Side-chain changes in an antibody Fv designed against DNA polymerase subunit beta

The starting design was an antibody Fv whose heavy chain (HC) lay across a largely hydrophobic helical surface of DNA polymerase subunit beta from the TACK group, while its light chain (LC) met a polar loop. All structures and binding effects described here are a prediction model's plausible estimates, and none was measured.

Target: MLKEWRAWVSRIARVVGELVPSPEVYVIGSVVRGDYVGGNDVDILIVSKHVPEDLRGRGVVKALIEERANLPYYHPFEIHVLRPEEVEYYIRRAGSAVIRVK

Starting design: VH: EVQLVQSGAEVKKPGSSVKVSCKASGGTLKLYSDSWVRQAPGQGLEWMGAIITRLGDINYAQKFQGRVTITADESTSTAYMELSSLRSEDTAVYYCARTRGLGGALLYWGQGTLVTVSS VL: NFMLTQPHSVSESPGKTVTISCTRSSGSIGDEEVQWYQQRPGSAPTTVIYENSKRPSGVPDRFSGSIDSSSNSASLTISGLKTEDEADYYCQSYDDSSDSLIFGGGTKLTVL

Here is the predicted structure of the unmutated complex.
């Protein structure tokens, strides 16, 4: 699953496009550099001004993404549903291990 | 694709209420917004309010606040708009319209329901 | 709430090009996406442009949308006009301050 992360991220990005308008999707972690060791090193940032401001609403969006993408119970992807003003925190911590996929 | 079918035309007296239904068929998306938009004879489109499914958020246009109630029943795939204290100027065609996800575009429209308010 | 102002009517001959404007009164046109709806007489509206410039499936590519920050407006452009394009056209955007959809007043397009 982790070695095929690009295929899974592509599916996740397509699902995101069905749920929020004009989303930005980023991948953060060592997999960006080709390092596939480690269970929870793949953070996926879903960025849109249209996501809910409250945590309950973001949880609903995250759950719908996981359900519609057919993610298994165990998967290496951490999906973060973010508003644009929140993204700098994650990008700054990622350094060069970030790519934009959507 | 999603199809929206509305309840039939109604004739109402001033001071009464009307409840219009909008039944959806097709589509598999669980997240969307259902808006209600009305159009008086010879006039433009006027937004009344909306409900976002799964989130439960409801927004009303200020003009209708206190007179309009928008609800949804997911088990029957049906949305409702109730307008109370009807006046002659509420005579209009009432449309339901649906987005895809959290997008802002009303991509699917019902056929409209004529509500006539007369004594 | 801001307003969206459209010309009352426009007319043009078959085969020509028409542009319908939609000017936002306050705030920036670019703050929220603009949609365009077509309404033929006696019919429900249908979407011809969403998210500023995208076309739903089945809408011909002679329909195009754009925004212009310098004039604070959106435009619907219809090229190769056909008599079937004769309709009312509405722009629509979102007002974040009131969580409301805002429609323009509508434009009657006559094809003569």
């Amino acid at each position: 699953m982790l070695k095929e992360w690009r295929a899974w991220v592509s599916r996740i990005a397509r699902v995101v496009g069905e749920l929020v308008p004009s989303p930005e999707v980023y991948v953060i972690g060592s997999v960006v550099r080709g390092d596939y060791v480690g269970g929870n090193d793949v953070d996926i940032l879903i960025v849109s001004k249209h996501v809910p401001e409250d945590l309950r609403g973001r949880g609903v969006v995250k759950a719908l993404i996981e359900e519609r993408a057919n993610l298994p119970y165990y998967h290496p992807f951490e999906i973060h549903v973010l508003r644009p003003e929140e993204v700098e925190y994650y990008i700054r911590r990622a350094g060069s291990a970030v790519i934009r996929v959507k | 694709e999603v199809q929206l079918v509305q309840s039939g035309a109604e004739v109402k007296k001033p001071g009464s209420s009307v409840k219009v239904s909008c039944k959806a068929s097709g589509g598999t998306l669980k997240l969307y917004s259902d808006s209600w938009v009305r159009q008086a004879p010879g006039q433009g489109l006027e937004w009344m309010g909306a409900i976002i499914t799964r989130l439960g958020d409801i927004n009303y246009a200020q003009k209708f606040q206190g007179r309009v109630t928008i609800t949804a029943d997911e088990s029957t795939s049906t949305a409702y708009m109730e307008l109370s204290s009807l006046r002659s100027e509420d005579t209009a065609v009432y449309y339901c319209a649906r987005t895809r996800g959290l997008g802002g575009a009303l991509l699917y429209w019902g056929q409209g329901t004529l509500v006539t308010v007369s004594s | 709430n801001f307003m969206l102002t459209q010309p009352h009517s426009v007319s043009e001959s078959p085969g020509k090009t028409v542009t319908i404007s939609c000017t936002r009164s306050s705030g920036s046109i670019g703050d929220e996406e603009v949609q365009w709806y077509q309404q033929r007489p006696g019919s429900a509206p249908t979407t011809v442009i969403y998210e500023n410039s995208k076309r739903p499936s089945g809408v011909p590519d002679r329909f195009s949308g754009s925004i212009d920050s310098s004039s604070n407006s959106a435009s619907l452009t219809i090229s190769g006009l056909k008599t079937e394009d004769e309709a009312d056209y509405y722009c629509q955007s979102y007002d974040d301050s009131s969580d409301s959809l805002i429609f323009g007043g509508g434009t009657k397009l006559t094809v003569l």

Residues are numbered sequentially along each chain. HC Leu29, Leu31 and Leu55 covered a patch including target Leu19, Val60 and Leu64, and HC Thr28 hydrogen-bonded to target Arg68. In CDR-H3, HC Leu102 formed a backbone-to-backbone hydrogen bond with target Leu19. LC Asp31, Glu32 and Glu33 made polar contacts around target Lys49 and His50.

The first variant, HC L29Y/R100H, was a poorer predicted binder than the start. HC Leu29 had rested against target Leu19 and Arg68, and HC Arg100 had grazed target Glu18. The variant could not be placed reliably, leaving the cause unclear.

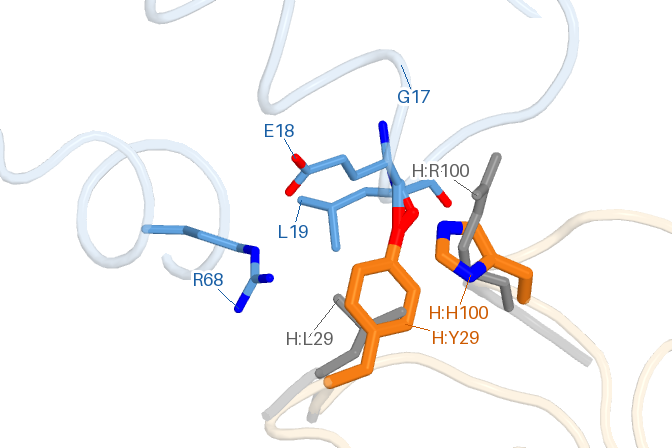
HC L29Y/R100H near target Glu18, Leu19 and Arg68, with old side chains gray, new ones orange and target residues blue. In every panel, a dashed line is a polar contact in that particular model; some don't hold up in repeat predictions, and the text doesn't count them.

LC D99K improved the modelled interface and was carried forward. The aspartate had no lasting partner, whereas the lysine just reached target Glu53, and HC Leu102 gained contact with target His50. A positive charge probably suited the nearby glutamate better.

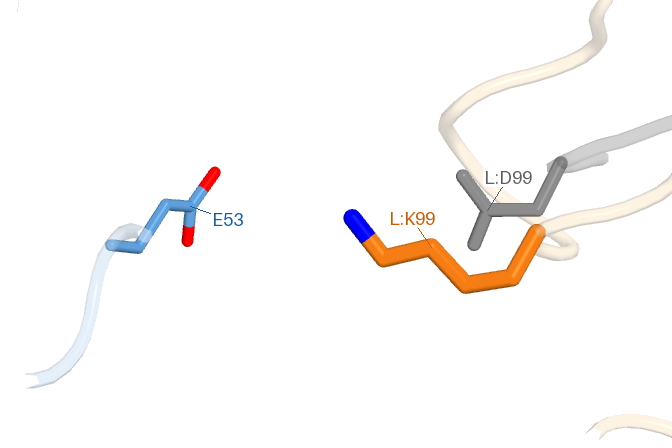
LC D99K beside target Glu53.

With HC R54K/L102Q, the modelled interaction became much weaker. HC Arg54 had touched the target only lightly, while HC Leu102 had lain against target Val20 and His50. Glutamine may have been too polar there, but no dependable pose emerged and the mutations were not separated.

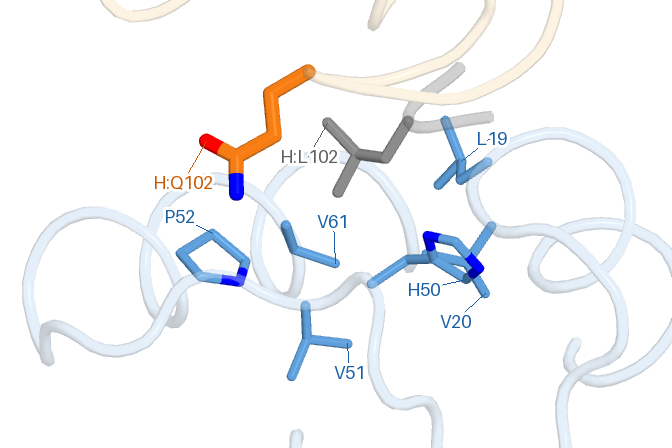
HC L102Q, overlaid on the earlier pose, near target Leu19, Val20 and His50.

HC G101K with LC D31R was strongly disfavored by the calculation. HC Gly101 had skimmed target Glu18 and Leu19, and LC Asp31 had made a backbone hydrogen bond to target Lys49. Crowding or charge repulsion was plausible, although the variant's position was uncertain.

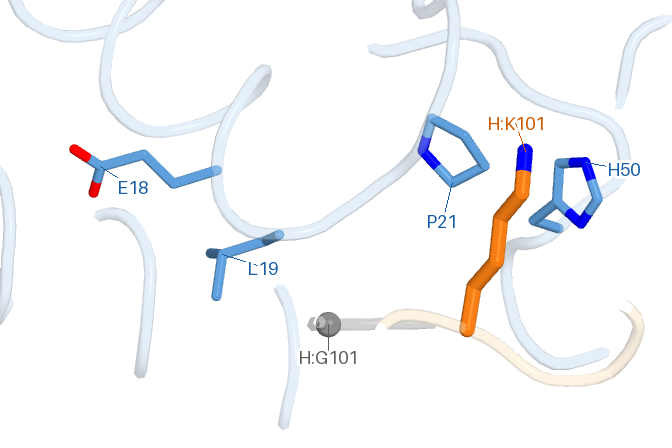
HC G101K, overlaid on the earlier pose, near target Glu18, Leu19 and Pro21.

HC G103F was predicted to weaken binding greatly. The glycine had brushed target Pro21, and with phenylalanine the Fv found no convincing placement. Perhaps the loop, as it stood, could not accommodate the ring.

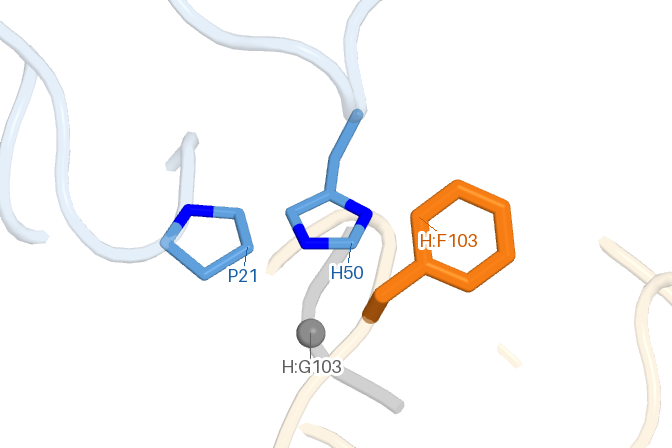
HC G103F with target Pro21 and His50.

HC L29S/K30R left predicted binding about the same and was not kept. HC Ser29 lost the leucine's packing and only grazed target Arg68, and HC Leu55 and Leu102 also lost some packing. HC Arg30 made new, faint contact with target Leu64, Glu67 and Arg68, which may have compensated.

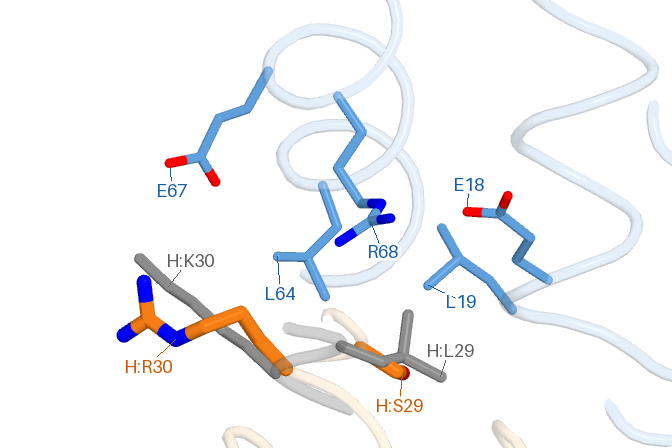
HC L29S/K30R near target Leu19, Leu64, Glu67 and Arg68.

HC D57E with LC E51T strengthened the modelled interaction, giving a new best design so far. HC Asp57 had lightly touched target Arg56, as LC Glu51 had target Pro21 and Ser22. Neither replacement made persistent contact, and HC Leu102 came away from target Val20, so the contacts did not explain the gain.

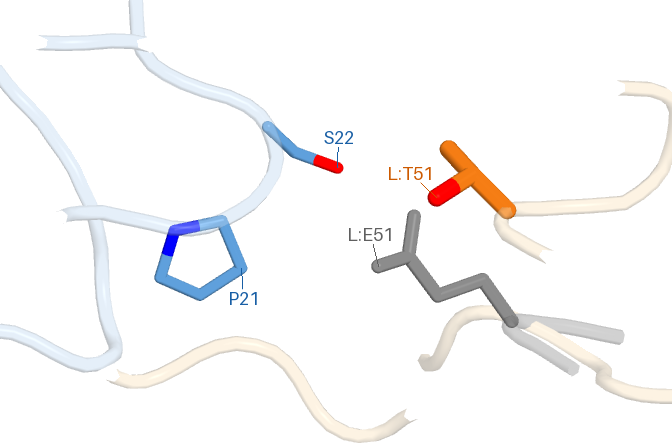
LC E51T beside target Pro21 and Ser22.

HC G103F, tried on this new background, made the modelled interface deteriorate sharply. The glycine's slight contact with target Pro21 again gave way to an uncertain pose, so the latest mutations had evidently not helped the ring fit.

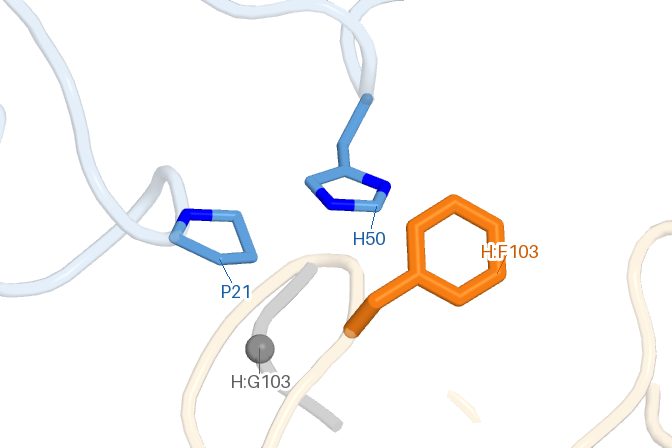
HC G103F near target Pro21 and His50.

HC G103F/G104P was a far better predicted binder, and both mutations were kept. HC Phe103 now lay across target Glu18, Leu19, Val20 and Pro21, while HC Pro104 skimmed that same target proline. The gain came although HC Thr28 lost its hydrogen bond to target Arg68 and HC Arg100 now sat near that like charge. Since phenylalanine alone had been disfavored, its benefit depended on the added proline. Proline restricts backbone rotation, and probably shaped the loop so that the ring faced the target.

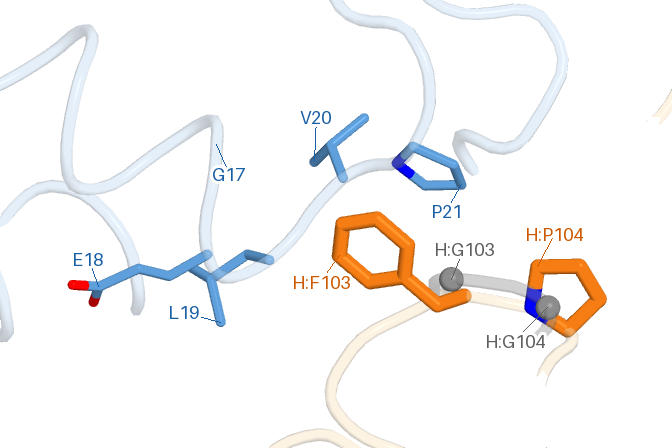
HC G103F/G104P alongside target Gly17 through Pro21.

Against this design, HC L29T/F103G was strongly disfavored by the calculation. HC Thr29 lost the packing on target Leu19 and scarcely reached target Arg68, while HC Gly103 only brushed target Pro21 and His50. HC Leu102 gained some packing, but apparently too little to offset the removal of both hydrophobic side chains.

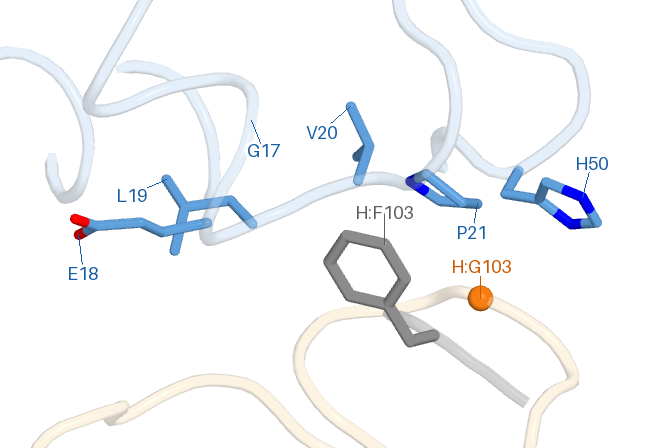
HC F103G with target Gly17 through Pro21 and His50.

LC K99Y weakened the modelled interaction. In the best design so far, LC Lys99 formed a salt bridge with target Glu53, despite lying near target Arg83. Tyrosine offered the glutamate a hydrogen bond instead, suggesting that a neutral donor was worth less than a positive charge.

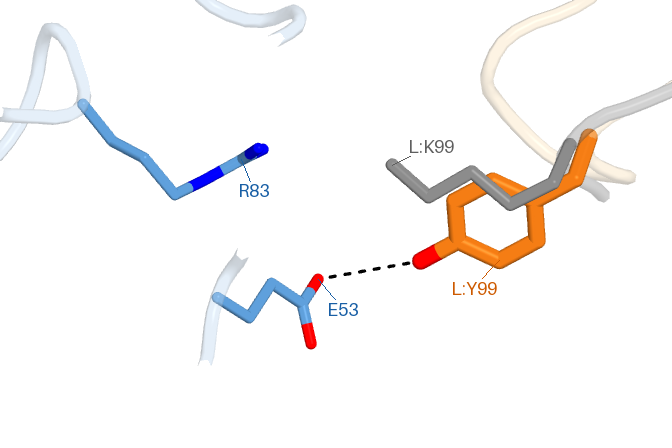
LC K99Y near target Glu53 and Arg83.

HC F103R gave a much poorer predicted binder. Arginine retained contact with target Val20 and Pro21 and hydrogen-bonded to the backbone of target Gly17, but lost the ring's packing on target Glu18 and Leu19. HC Leu31 and Arg54 also lost contacts. A flexible, charged side chain seemed a poor substitute for a broad nonpolar face.

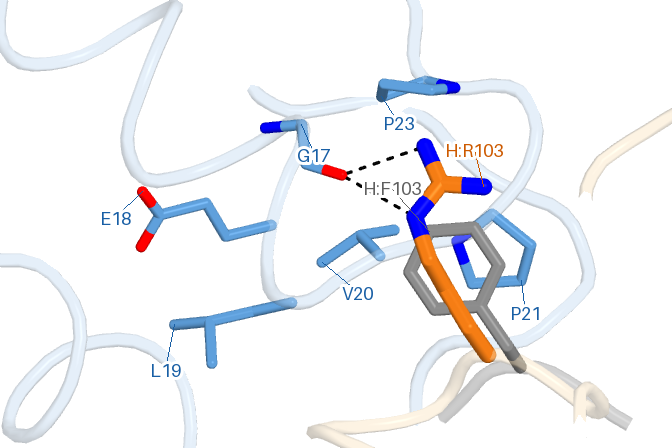
HC F103R alongside target Gly17 through Pro21.

The modelled interface deteriorated greatly with HC G101E/L102I. Both original residues had met target Leu19, HC Gly101 lightly and HC Leu102 through the backbone hydrogen bond. Added bulk and charge, or branching near the backbone, might have disturbed this approach, but there was no reliable pose to inspect.

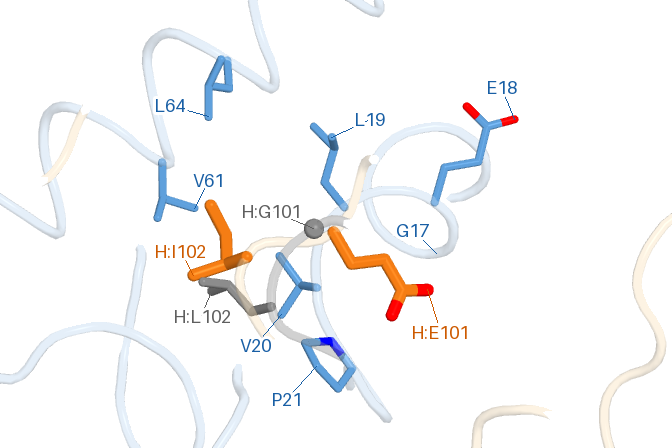
HC G101E/L102I near target Glu18, Leu19, Val20 and Val61.

The reversion LC K99D was predicted to weaken binding. Aspartate gave up the salt bridge to target Glu53 and found no other steady partner, supporting the inference that positive charge helped here.

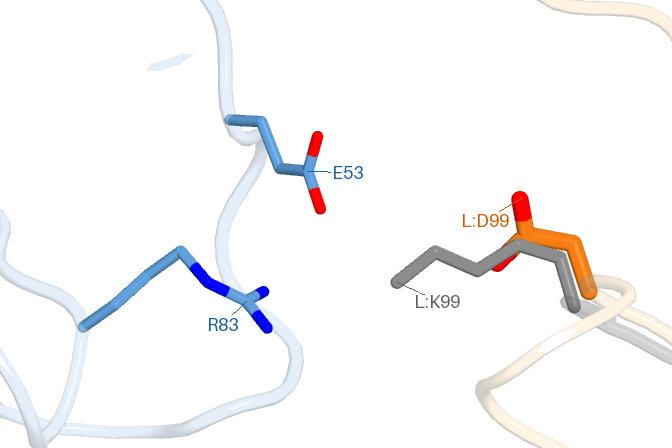
LC K99D with target Glu53 and Arg83.

The calculation heavily disfavored HC L102Y with LC E33M. HC Leu102 had bonded to the backbone of target Leu19, and LC Glu33 had grazed target Pro21 and Ser22. Tyrosine may have been too large, but with paired mutations and no trustworthy placement this remained conjecture.

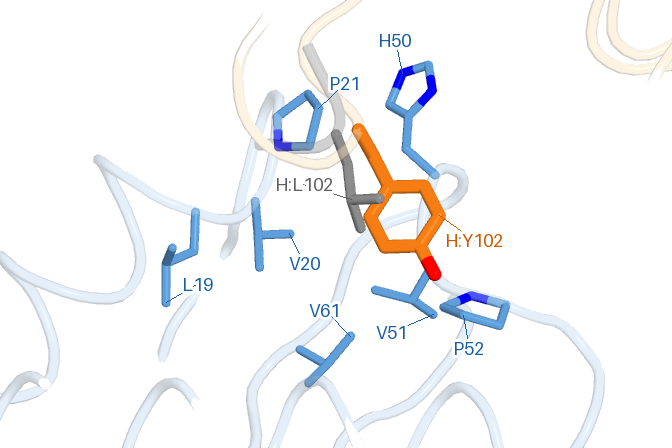
HC L102Y among target Leu19, Val20, His50 and Pro52.

HC T28S/F103I was a poorer predicted binder. HC Ser28 lost the threonine's faint contact with target Arg68, while HC Ile103 covered the same target residues as phenylalanine. HC Lys30 and Leu31 lost packing on target Leu64 and Leu19, respectively. The ring may have fitted better, though either mutation could have contributed.

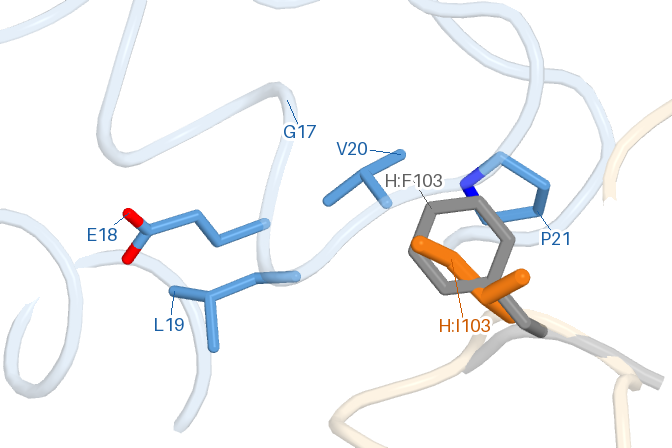
HC F103I alongside target Gly17 through Pro21.

HC L102M made the modelled interaction much weaker. Methionine preserved the backbone hydrogen bond to target Leu19 and added contact with target His50 and Pro52. However, HC Leu31 lost its packing on target Leu19, as did HC Arg54 on target Val60, suggesting that the longer side chain shifted the rest of the interface.

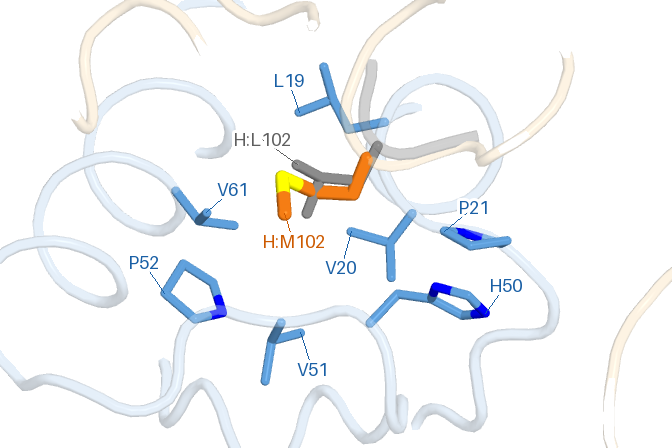
HC L102M among target Leu19, His50 and Pro52.

The best design overall carried HC D57E/G103F/G104P and LC E51T/D99K. It was a far better predicted binder than the start, with a confidently modelled interface.

Final design: VH: EVQLVQSGAEVKKPGSSVKVSCKASGGTLKLYSDSWVRQAPGQGLEWMGAIITRLGEINYAQKFQGRVTITADESTSTAYMELSSLRSEDTAVYYCARTRGLFPALLYWGQGTLVTVSS VL: NFMLTQPHSVSESPGKTVTISCTRSSGSIGDEEVQWYQQRPGSAPTTVIYTNSKRPSGVPDRFSGSIDSSSNSASLTISGLKTEDEADYYCQSYDDSSKSLIFGGGTKLTVL

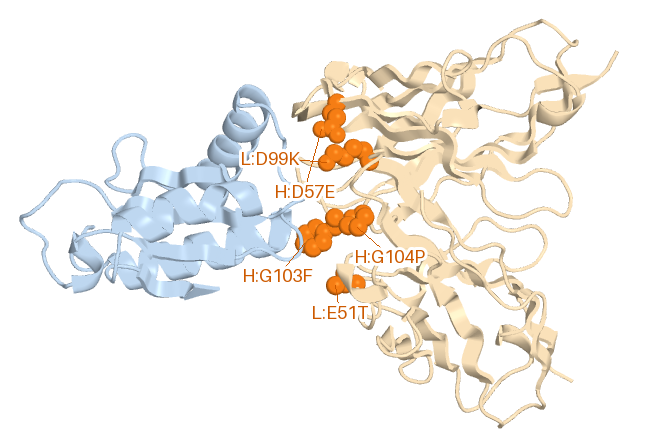
The final complex, with the target pale blue, the binder pale orange and side chains that differ from the start as orange spheres.

Against this target, the predictions favored a CDR-H3 with HC Leu102 bonded to the backbone of target Leu19 and HC Phe103, accompanied by Pro104, covering target Glu18 through Pro21. Hydrophobic HC Leu29, Leu31 and Leu55 occupied the helical patch, bordered by a salt bridge from HC Lys30 to target Glu67. In the light chain, a positive residue at position 99 was favored opposite target Glu53. Acidic LC Glu32 and Asp96 paired with target Lys49 and Arg83, and LC Tyr94 rested on target His50.

The predictions argued against HC Phe103 without the neighboring proline, arginine in place of that ring, and aspartate or tyrosine at LC position 99. Every variant altering HC Gly101 or Leu102 was also strongly disfavored, although only HC L102M was tested alone.